Engineer: The target is a DUF2283 domain-containing protein from a Verrucomicrobiota bacterium.

Target sequence: MKITYDPEVDAAYIYLTEQRGEVTTVKANENVFLDYGAADELVGIEILDASQVLGFDRAHPRITIDKALAVCAA

Starting nanobody, numbered sequentially along the chain: QVQLVEYGGGSVQAGGYLRLSCVASGSVSSIFYTGWYRQAPGKERELVASILRTGRTVYADSVKGRFTISRDNAKNTVYLQMNSLKPEDTAVYYCAAKLLDNFDIYYWGQGTQVTVSS

In silico complex, binder last:
């Protein structure tokens, strides 16, 4: 999983897979868009107004993974 | 993977208007956003306006209410309508795109000069 943030447009993208084929985009709400791959698997999530939606400082983006479940190393 | 070509730059008096066009070709379906940036002499390049693939727009505070970004998906073209131009808007204007599959890289056009005289 890769998370990118662009502070110039305040948008984040969460890559759930390494590969990027053609996708179908579904609007979940005004700030959240879901990308599905050819097998209907979720491959990405776009978040608009990301600092507001995710609750971080736009100048200091931060993500915490709390109580790390057993993390499977790739 | 994308090529960008700007059109519409020129000289205009203060209070005037210009419309810039950015025509994209290549891997246009991968574009995350297309934006207009400008660079005045001796200054850093700054974002002016952008339009995300979702249609959301972002504007620099200095241009809000005066500039409008829009997109024609059928023509793969992004427009910047610049109204109420000021001498401070004088700069080279660049079209730029960021792609989802190359998030660390901007693709740039060659730039177009906008000159606003008093």
């Amino acid at each position: 999983m890769k998370i990118t943030y662009d502070p110039e447009v305040d948008a984040a993208y969460i890559y759930l897979t390494e590969q990027r084929g053609e996708v179908t985009t579904v609007k979940a709400n005004e700030n959240v868009f879901l990308d599905y791959g050819a097998a209907d698997e979720l491959v990405g999530i776009e978040i608009l107004d990301a600092s507001q939606v995710l609750g971080f400082d736009r100048a200091h983006p931060r993500i915490t993974i709390d109580k790390a479940l057993a993390v499977c190393a790739a | 993977q994308v090529q960008l070509v700007e059109y519409g730059g020129g000289s205009v008096q203060a209070g005037g208007y210009l419309r810039l066009s950015c025509v994209a070709s290549g891997s246009v379906s991968s574009i995350f956003y297309t934006g207009w940036y400008r660079q005045a002499p001796g200054k850093e390049r700054e974002l002016v306006a952008s339009i995300l693939r979702t249609g959301r727009t972002v504007y620099a505070d200095s241009v809000k209410g005066r500039f409008t970004i829009s997109r024609d998906n059928a023509k793969n073209t992004v427009y910047l309508q610049m109204n109420s131009l000021k001498p401070e808007d004088t700069a080279v204007y660049y079209c730029a795109a960021k792609l989802l599959d190359n998030f660390d890289i901007y693709y740039w056009g060659q730039g177009t000069q906008v000159t606003v005289s008093s």

Analyst: All structures and mutation effects here are inferred from computed models, not measured.

Engineer: What does the binder's tyrosine 33 to valine do, in CDR1?

Analyst: Tyr33 hydrogen-bonds to the target's Asp6 and rests against Asp6 and Val9. Predicted affinity holds steady. Valine only grazes both, so that hydrogen bond seems dispensable. The starting design remains the template.

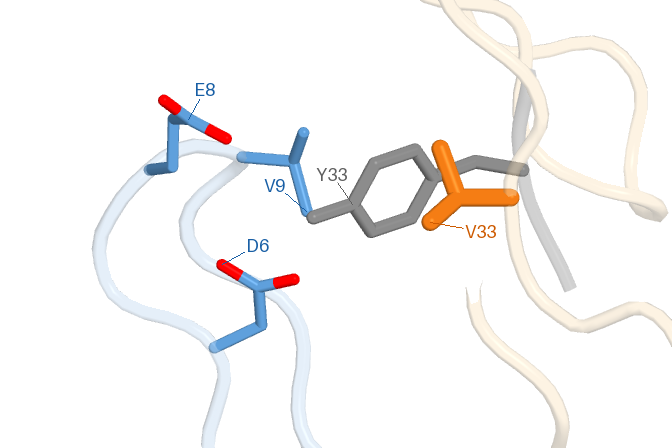
Tyrosine 33 to valine near Asp6, Glu8 and Val9, with old side chains gray, new ones orange and target residues blue. Throughout, dashed lines are the polar contacts of just the one model drawn; the discussion ignores those that don't recur across predictions.

Engineer: And phenylalanine 32 to histidine, with phenylalanine 103 to tyrosine in CDR3?

Analyst: Phe32 lies against the target's Ala11 and Glu46, Phe103 against its Thr4 and Asp6. The pair brings a predicted loss, with no reliable binding geometry. Added polarity may disturb the packing at either site.

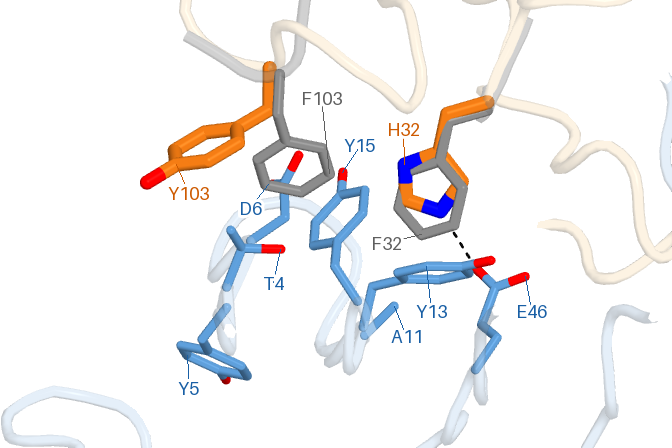
Phenylalanine 32 to histidine and phenylalanine 103 to tyrosine, near target Thr4, Asp6, Ala11 and Glu46.

Engineer: What about leucine 100 to glutamine, in CDR3?

Analyst: Leu100 contacts the target's Tyr13, and its backbone hydrogen-bonds to Tyr15. Predicted affinity decreases, and the binder's placement becomes uncertain. A polar amide probably covers the tyrosine ring less well than leucine.

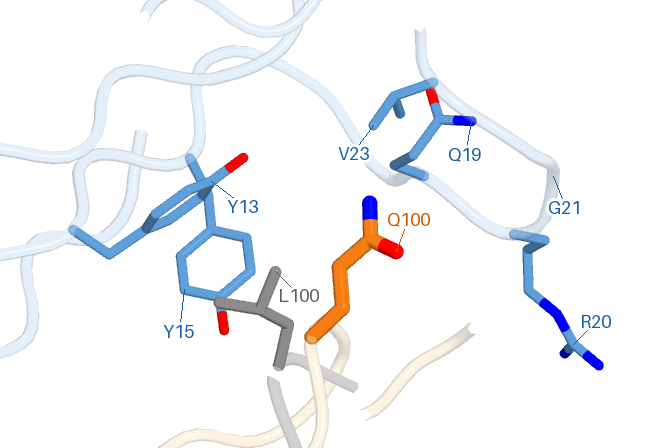
Leucine 100 to glutamine, beside target Tyr13 and Tyr15.

Engineer: Threonine 54 to leucine in CDR2, plus tyrosine 106 to asparagine in CDR3?

Analyst: Thr54 sits against the target's Phe33, and Tyr106 hydrogen-bonds to its Glu8. Predicted affinity is essentially unchanged. Leu54 touches the target's Thr25 as well as Phe33, while Asn106 makes no lasting contact. Both mutations may be harmless, or they may cancel.

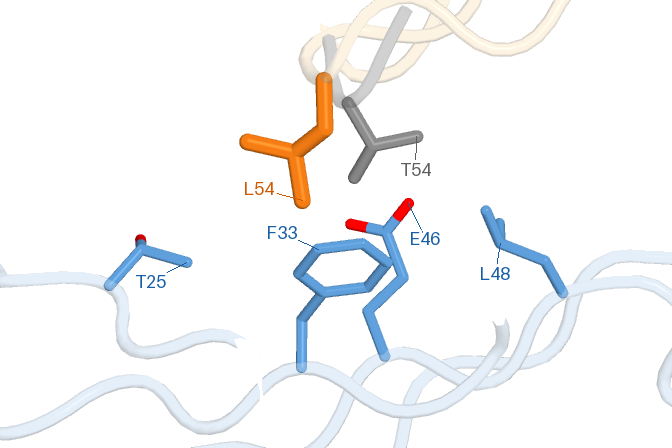
Threonine 54 to leucine, near target Thr25 and Phe33.

Engineer: How about arginine 56 to isoleucine in CDR2, with leucine 100 to valine?

Analyst: Arg56 forms a salt bridge with the target's Asp49, hydrogen-bonds to its Glu30 backbone and lies along Leu48. Leu100 covers the target's Tyr13. The result is a predicted loss, without a dependable pose. Valine may be too short for that ring, but neither mutation is isolated.

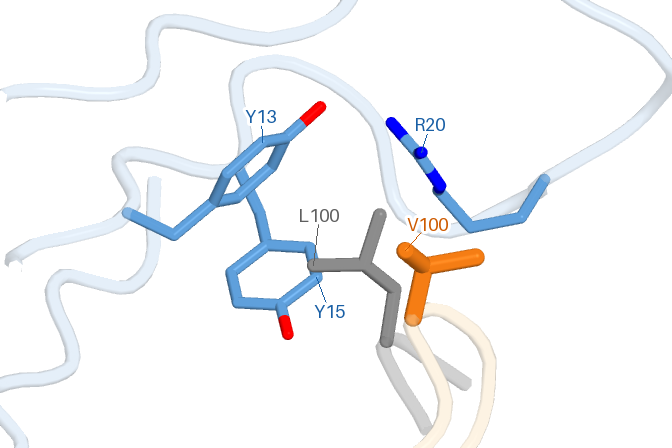
Leucine 100 to valine, overlaid on the template's pose near target Tyr13 and Tyr15.

Engineer: Leucine 100 to isoleucine, together with phenylalanine 103 to leucine?

Analyst: The original residues meet the target's Tyr13 and Tyr15, and its Thr4 and Asp6, respectively. Predicted affinity falls, and the docking is unresolved. Both sites stay hydrophobic, so shape may be the issue.

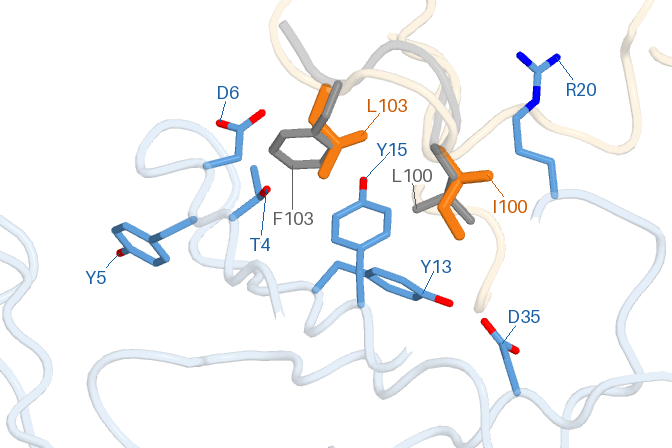
Leucine 100 to isoleucine and phenylalanine 103 to leucine, near target Thr4, Asp6, Tyr13 and Tyr15.

Engineer: Suppose phenylalanine 103 to leucine comes with threonine 54 to aspartate?

Analyst: Phe103 leans on the target's Thr4 and Asp6, Thr54 on its Phe33. This is a predicted loss, with no trustworthy pose. Leu103 is common to both this trial and the previous one, making it a suspect, though aspartate could also be unwelcome beside an aromatic ring.

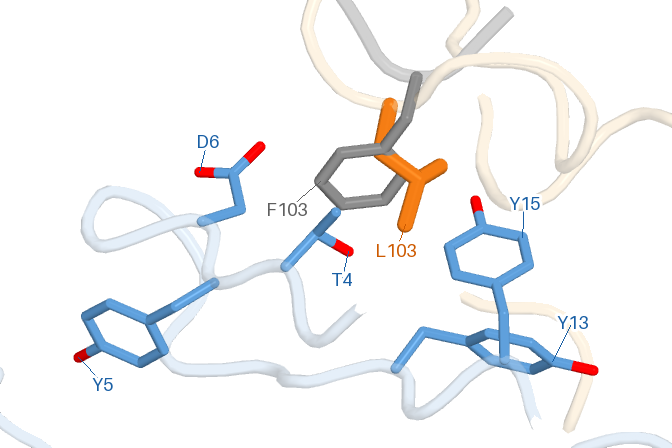
Phenylalanine 103 to leucine, near target Thr4 and Asp6.

Engineer: And leucine 100 to aspartate with phenylalanine 103 to aspartate?

Analyst: These replace the hydrophobic side chains over the target's Tyr13, Thr4 and Asp6. Predicted affinity decreases sharply, and no clear binding mode emerges. The carboxylates likely sacrifice packing and add repulsion from an already acidic surface.

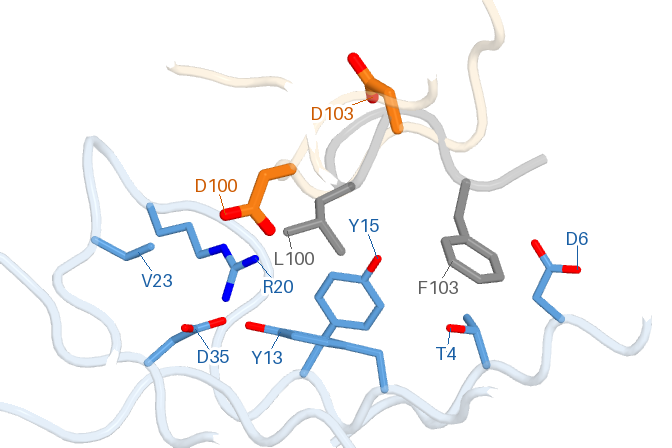
Leucine 100 to aspartate and phenylalanine 103 to aspartate, near target Thr4, Asp6 and Tyr13.

Engineer: What does phenylalanine 103 to methionine do alone?

Analyst: It removes the ring lying on the target's Thr4 and Asp6. Predicted affinity increases, and this becomes the template. Met103 keeps only the Thr4 contact, so contacts don't explain the gain. Perhaps a flexible, unbranched chain fits more easily.

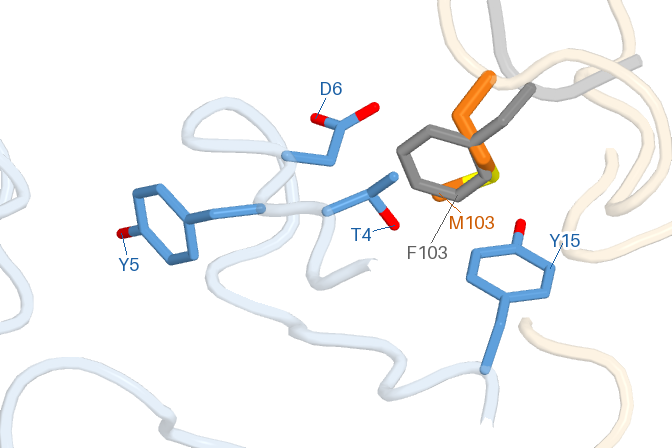
Phenylalanine 103 to methionine, near target Thr4 and Asp6.

Engineer: Tyrosine 33 to arginine, with leucine 100 to isoleucine?

Analyst: Tyr33 touches the target's Asp6 and Val9, and Leu100 its Tyr13 and Tyr15. There is a large predicted gain, and both mutations join the template. Arg33 forms salt bridges with the target's Asp6 and Glu8 while still touching Val9, and Ile100 retains leucine's contacts. The binder's Thr54 picks up the target's Leu48, while Phe32 and Met103 loosen from the target's Tyr13 and Thr4. Charge pairing is the likeliest cause, though the arginine isn't tested alone.

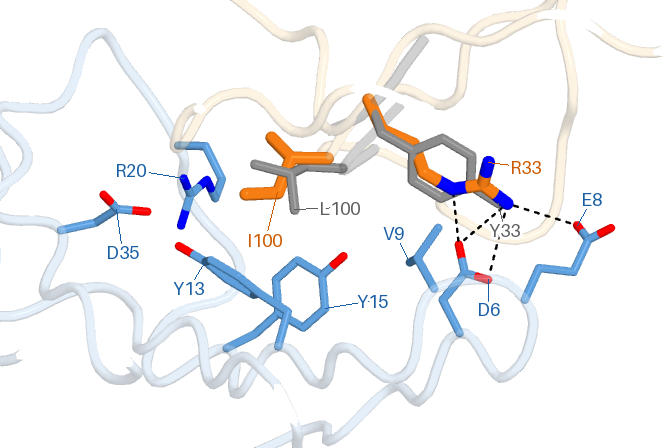
Tyrosine 33 to arginine and leucine 100 to isoleucine, near target Asp6, Glu8, Val9 and Tyr13.

Engineer: What about serine 50 to leucine and arginine 56 to tyrosine, both in CDR2?

Analyst: Ser50 just brushes the target's Val9, while Arg56 engages its Glu30, Leu48 and Asp49. The predicted loss is large, and the pose is uncertain. Either bulky newcomer might crowd the interface.

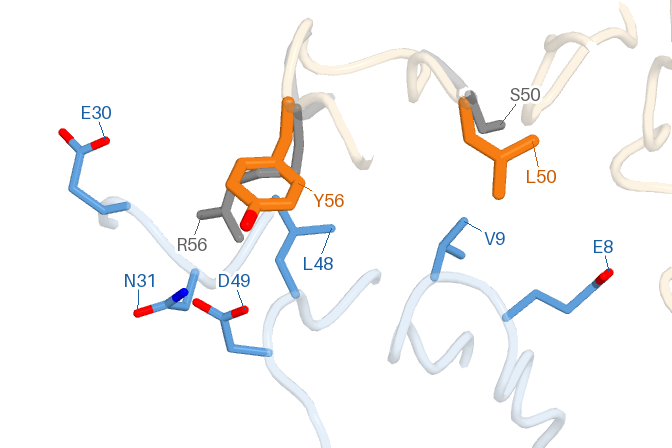
Serine 50 to leucine and arginine 56 to tyrosine, overlaid on the template's pose near target Val9, Glu30, Leu48 and Asp49.

Engineer: Threonine 54 to tyrosine, with methionine 103 to tryptophan?

Analyst: Thr54 contacts the target's Phe33 and Leu48, and Met103 now only skims its Thr4, Tyr13 and Tyr15. Predicted affinity drops steeply. Trp103 presses against all three and hydrogen-bonds to Thr4 and Tyr15, while Tyr54 trades the target's Leu48 for Thr25. Further contacts appear elsewhere, but the target's Glu8 loses its salt bridge with the binder's Arg33 and its packing with framework Tyr37. The large rings may shift the binder away from a more valuable interaction.

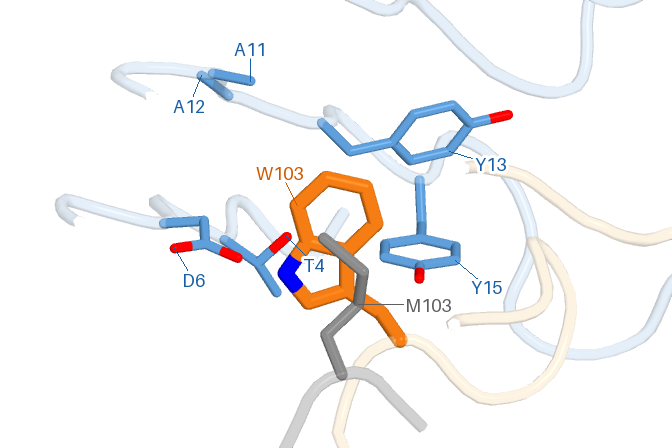
Methionine 103 to tryptophan, near target Thr4, Tyr13 and Tyr15.

Engineer: And threonine 54 to valine with isoleucine 100 to phenylalanine?

Analyst: Thr54 rests on the target's Phe33 and Leu48; Ile100 rests on its Tyr13, with the backbone bond to Tyr15. The pair gives a predicted gain and enters the template. Val54 adds contact with the target's Glu46, and Phe100 spreads across its Tyr13, Tyr15 and Arg20, keeping the backbone bond. The binder's Phe32 and Met103 also settle against the target's Asp6 and Thr4. Better nonpolar packing at either mutated site plausibly outweighs a new drawback: the binder's Arg53 sits near the target's like-charged Arg20.

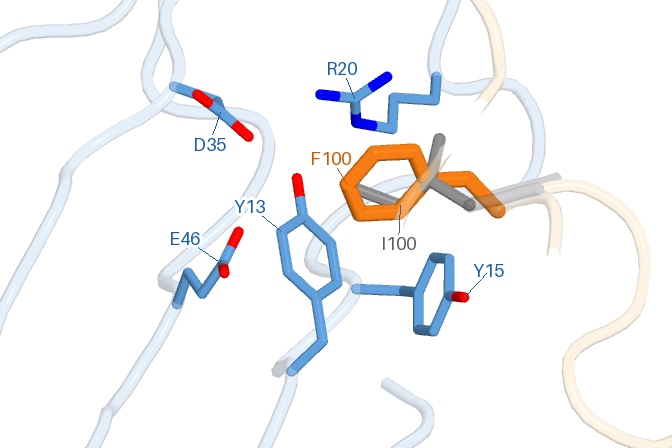
Isoleucine 100 to phenylalanine, near target Tyr13, Tyr15 and Arg20.

Engineer: Phenylalanine 100 to arginine, plus methionine 103 to isoleucine?

Analyst: Phe100 covers the target's Tyr13, Tyr15 and Arg20, and Met103 touches its Thr4. Predicted affinity decreases. Arg100 keeps the Tyr13 contact and backbone bond and reaches the target's Val23 and Gly21 backbone, but stops packing against Tyr15 and Arg20. Ile103 touches the target's Thr4 and Asp6, while the binder's Phe32 leaves Asp6. Lost aromatic packing or branching at 103 could be responsible.

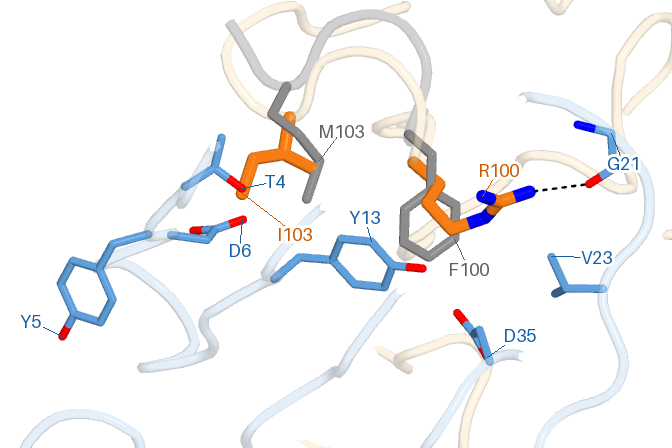
Phenylalanine 100 to arginine and methionine 103 to isoleucine, near target Thr4, Asp6, Tyr13, Gly21 and Val23.

Engineer: What happens with arginine 56 to alanine?

Analyst: Arg56 still contacts the target's Glu30, Leu48 and Asp49. Predicted affinity stays about level, so the template stands. Ala56 scarcely reaches Leu48, and the salt bridge and hydrogen bond are gone. They apparently add little, suggesting that the earlier losses involving position 56 reflect side-chain shape or the accompanying mutations.

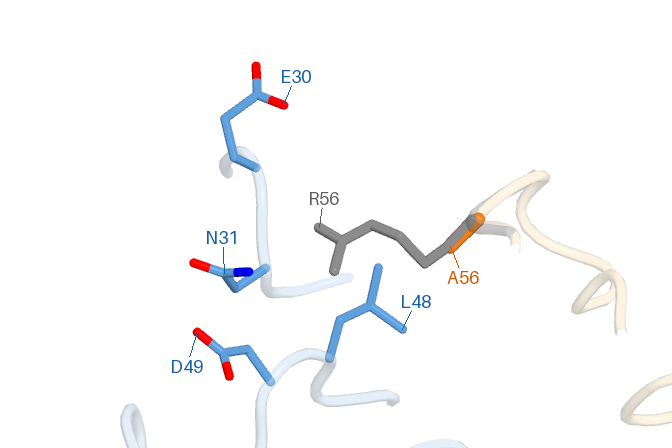
Arginine 56 to alanine, near target Glu30, Leu48 and Asp49.

Engineer: And lysine 98 to histidine, in CDR3?

Analyst: Lys98 forms a salt bridge with the target's Asp6. The mutation produces a predicted loss. His98 only grazes the target's Glu8, and the binder's Phe32 loses contact with Asp6. Shorter and mostly neutral, histidine probably can't replace lysine's charge.

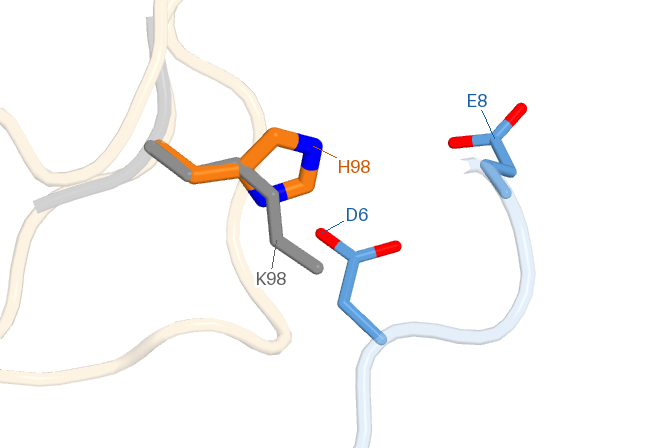
Lysine 98 to histidine, near target Asp6 and Glu8.

Engineer: Which design is best overall?

Analyst: The template carrying Arg33, Val54, Phe100 and Met103, with a large predicted gain over the start and a confidently modelled interface.

Final sequence: QVQLVEYGGGSVQAGGYLRLSCVASGSVSSIFRTGWYRQAPGKERELVASILRVGRTVYADSVKGRFTISRDNAKNTVYLQMNSLKPEDTAVYYCAAKLFDNMDIYYWGQGTQVTVSS

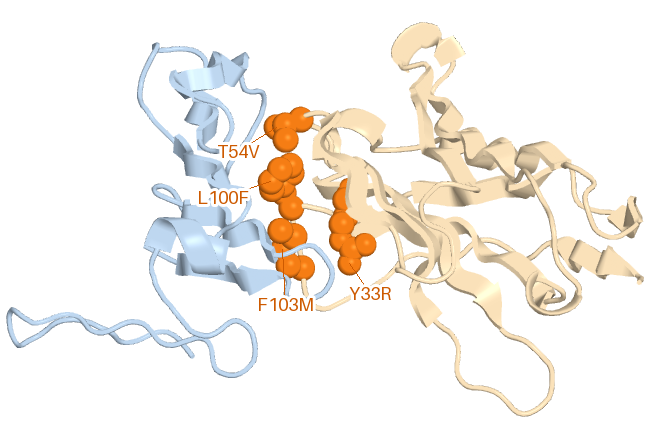
The final complex, with the target pale blue, the binder pale orange and the changed side chains as orange spheres.

Engineer: What does this target want from a binder?

Analyst: The predictions favor long, positive side chains at binder positions 33 and 98, facing the target's Asp6 and Glu8. They favor a hydrophobic residue at 100, such as phenylalanine over the target's Tyr13 and Tyr15, a compact nonpolar one at 54, and flexible methionine at 103. The preferences at 33 and 54, and for phenylalanine at 100, rest on paired mutations.

The binder's Arg53 pairs with the target's Asp35 and Glu46, but its importance is untested, and Arg56 appears optional. The predictions argue against polar or charged residues at 100, aspartate at 54 or 103, and bulky pairs at 50 and 56 or at 54 and 103. Extra contacts seem a poor trade for the charge pairing around the target's Asp6 and Glu8.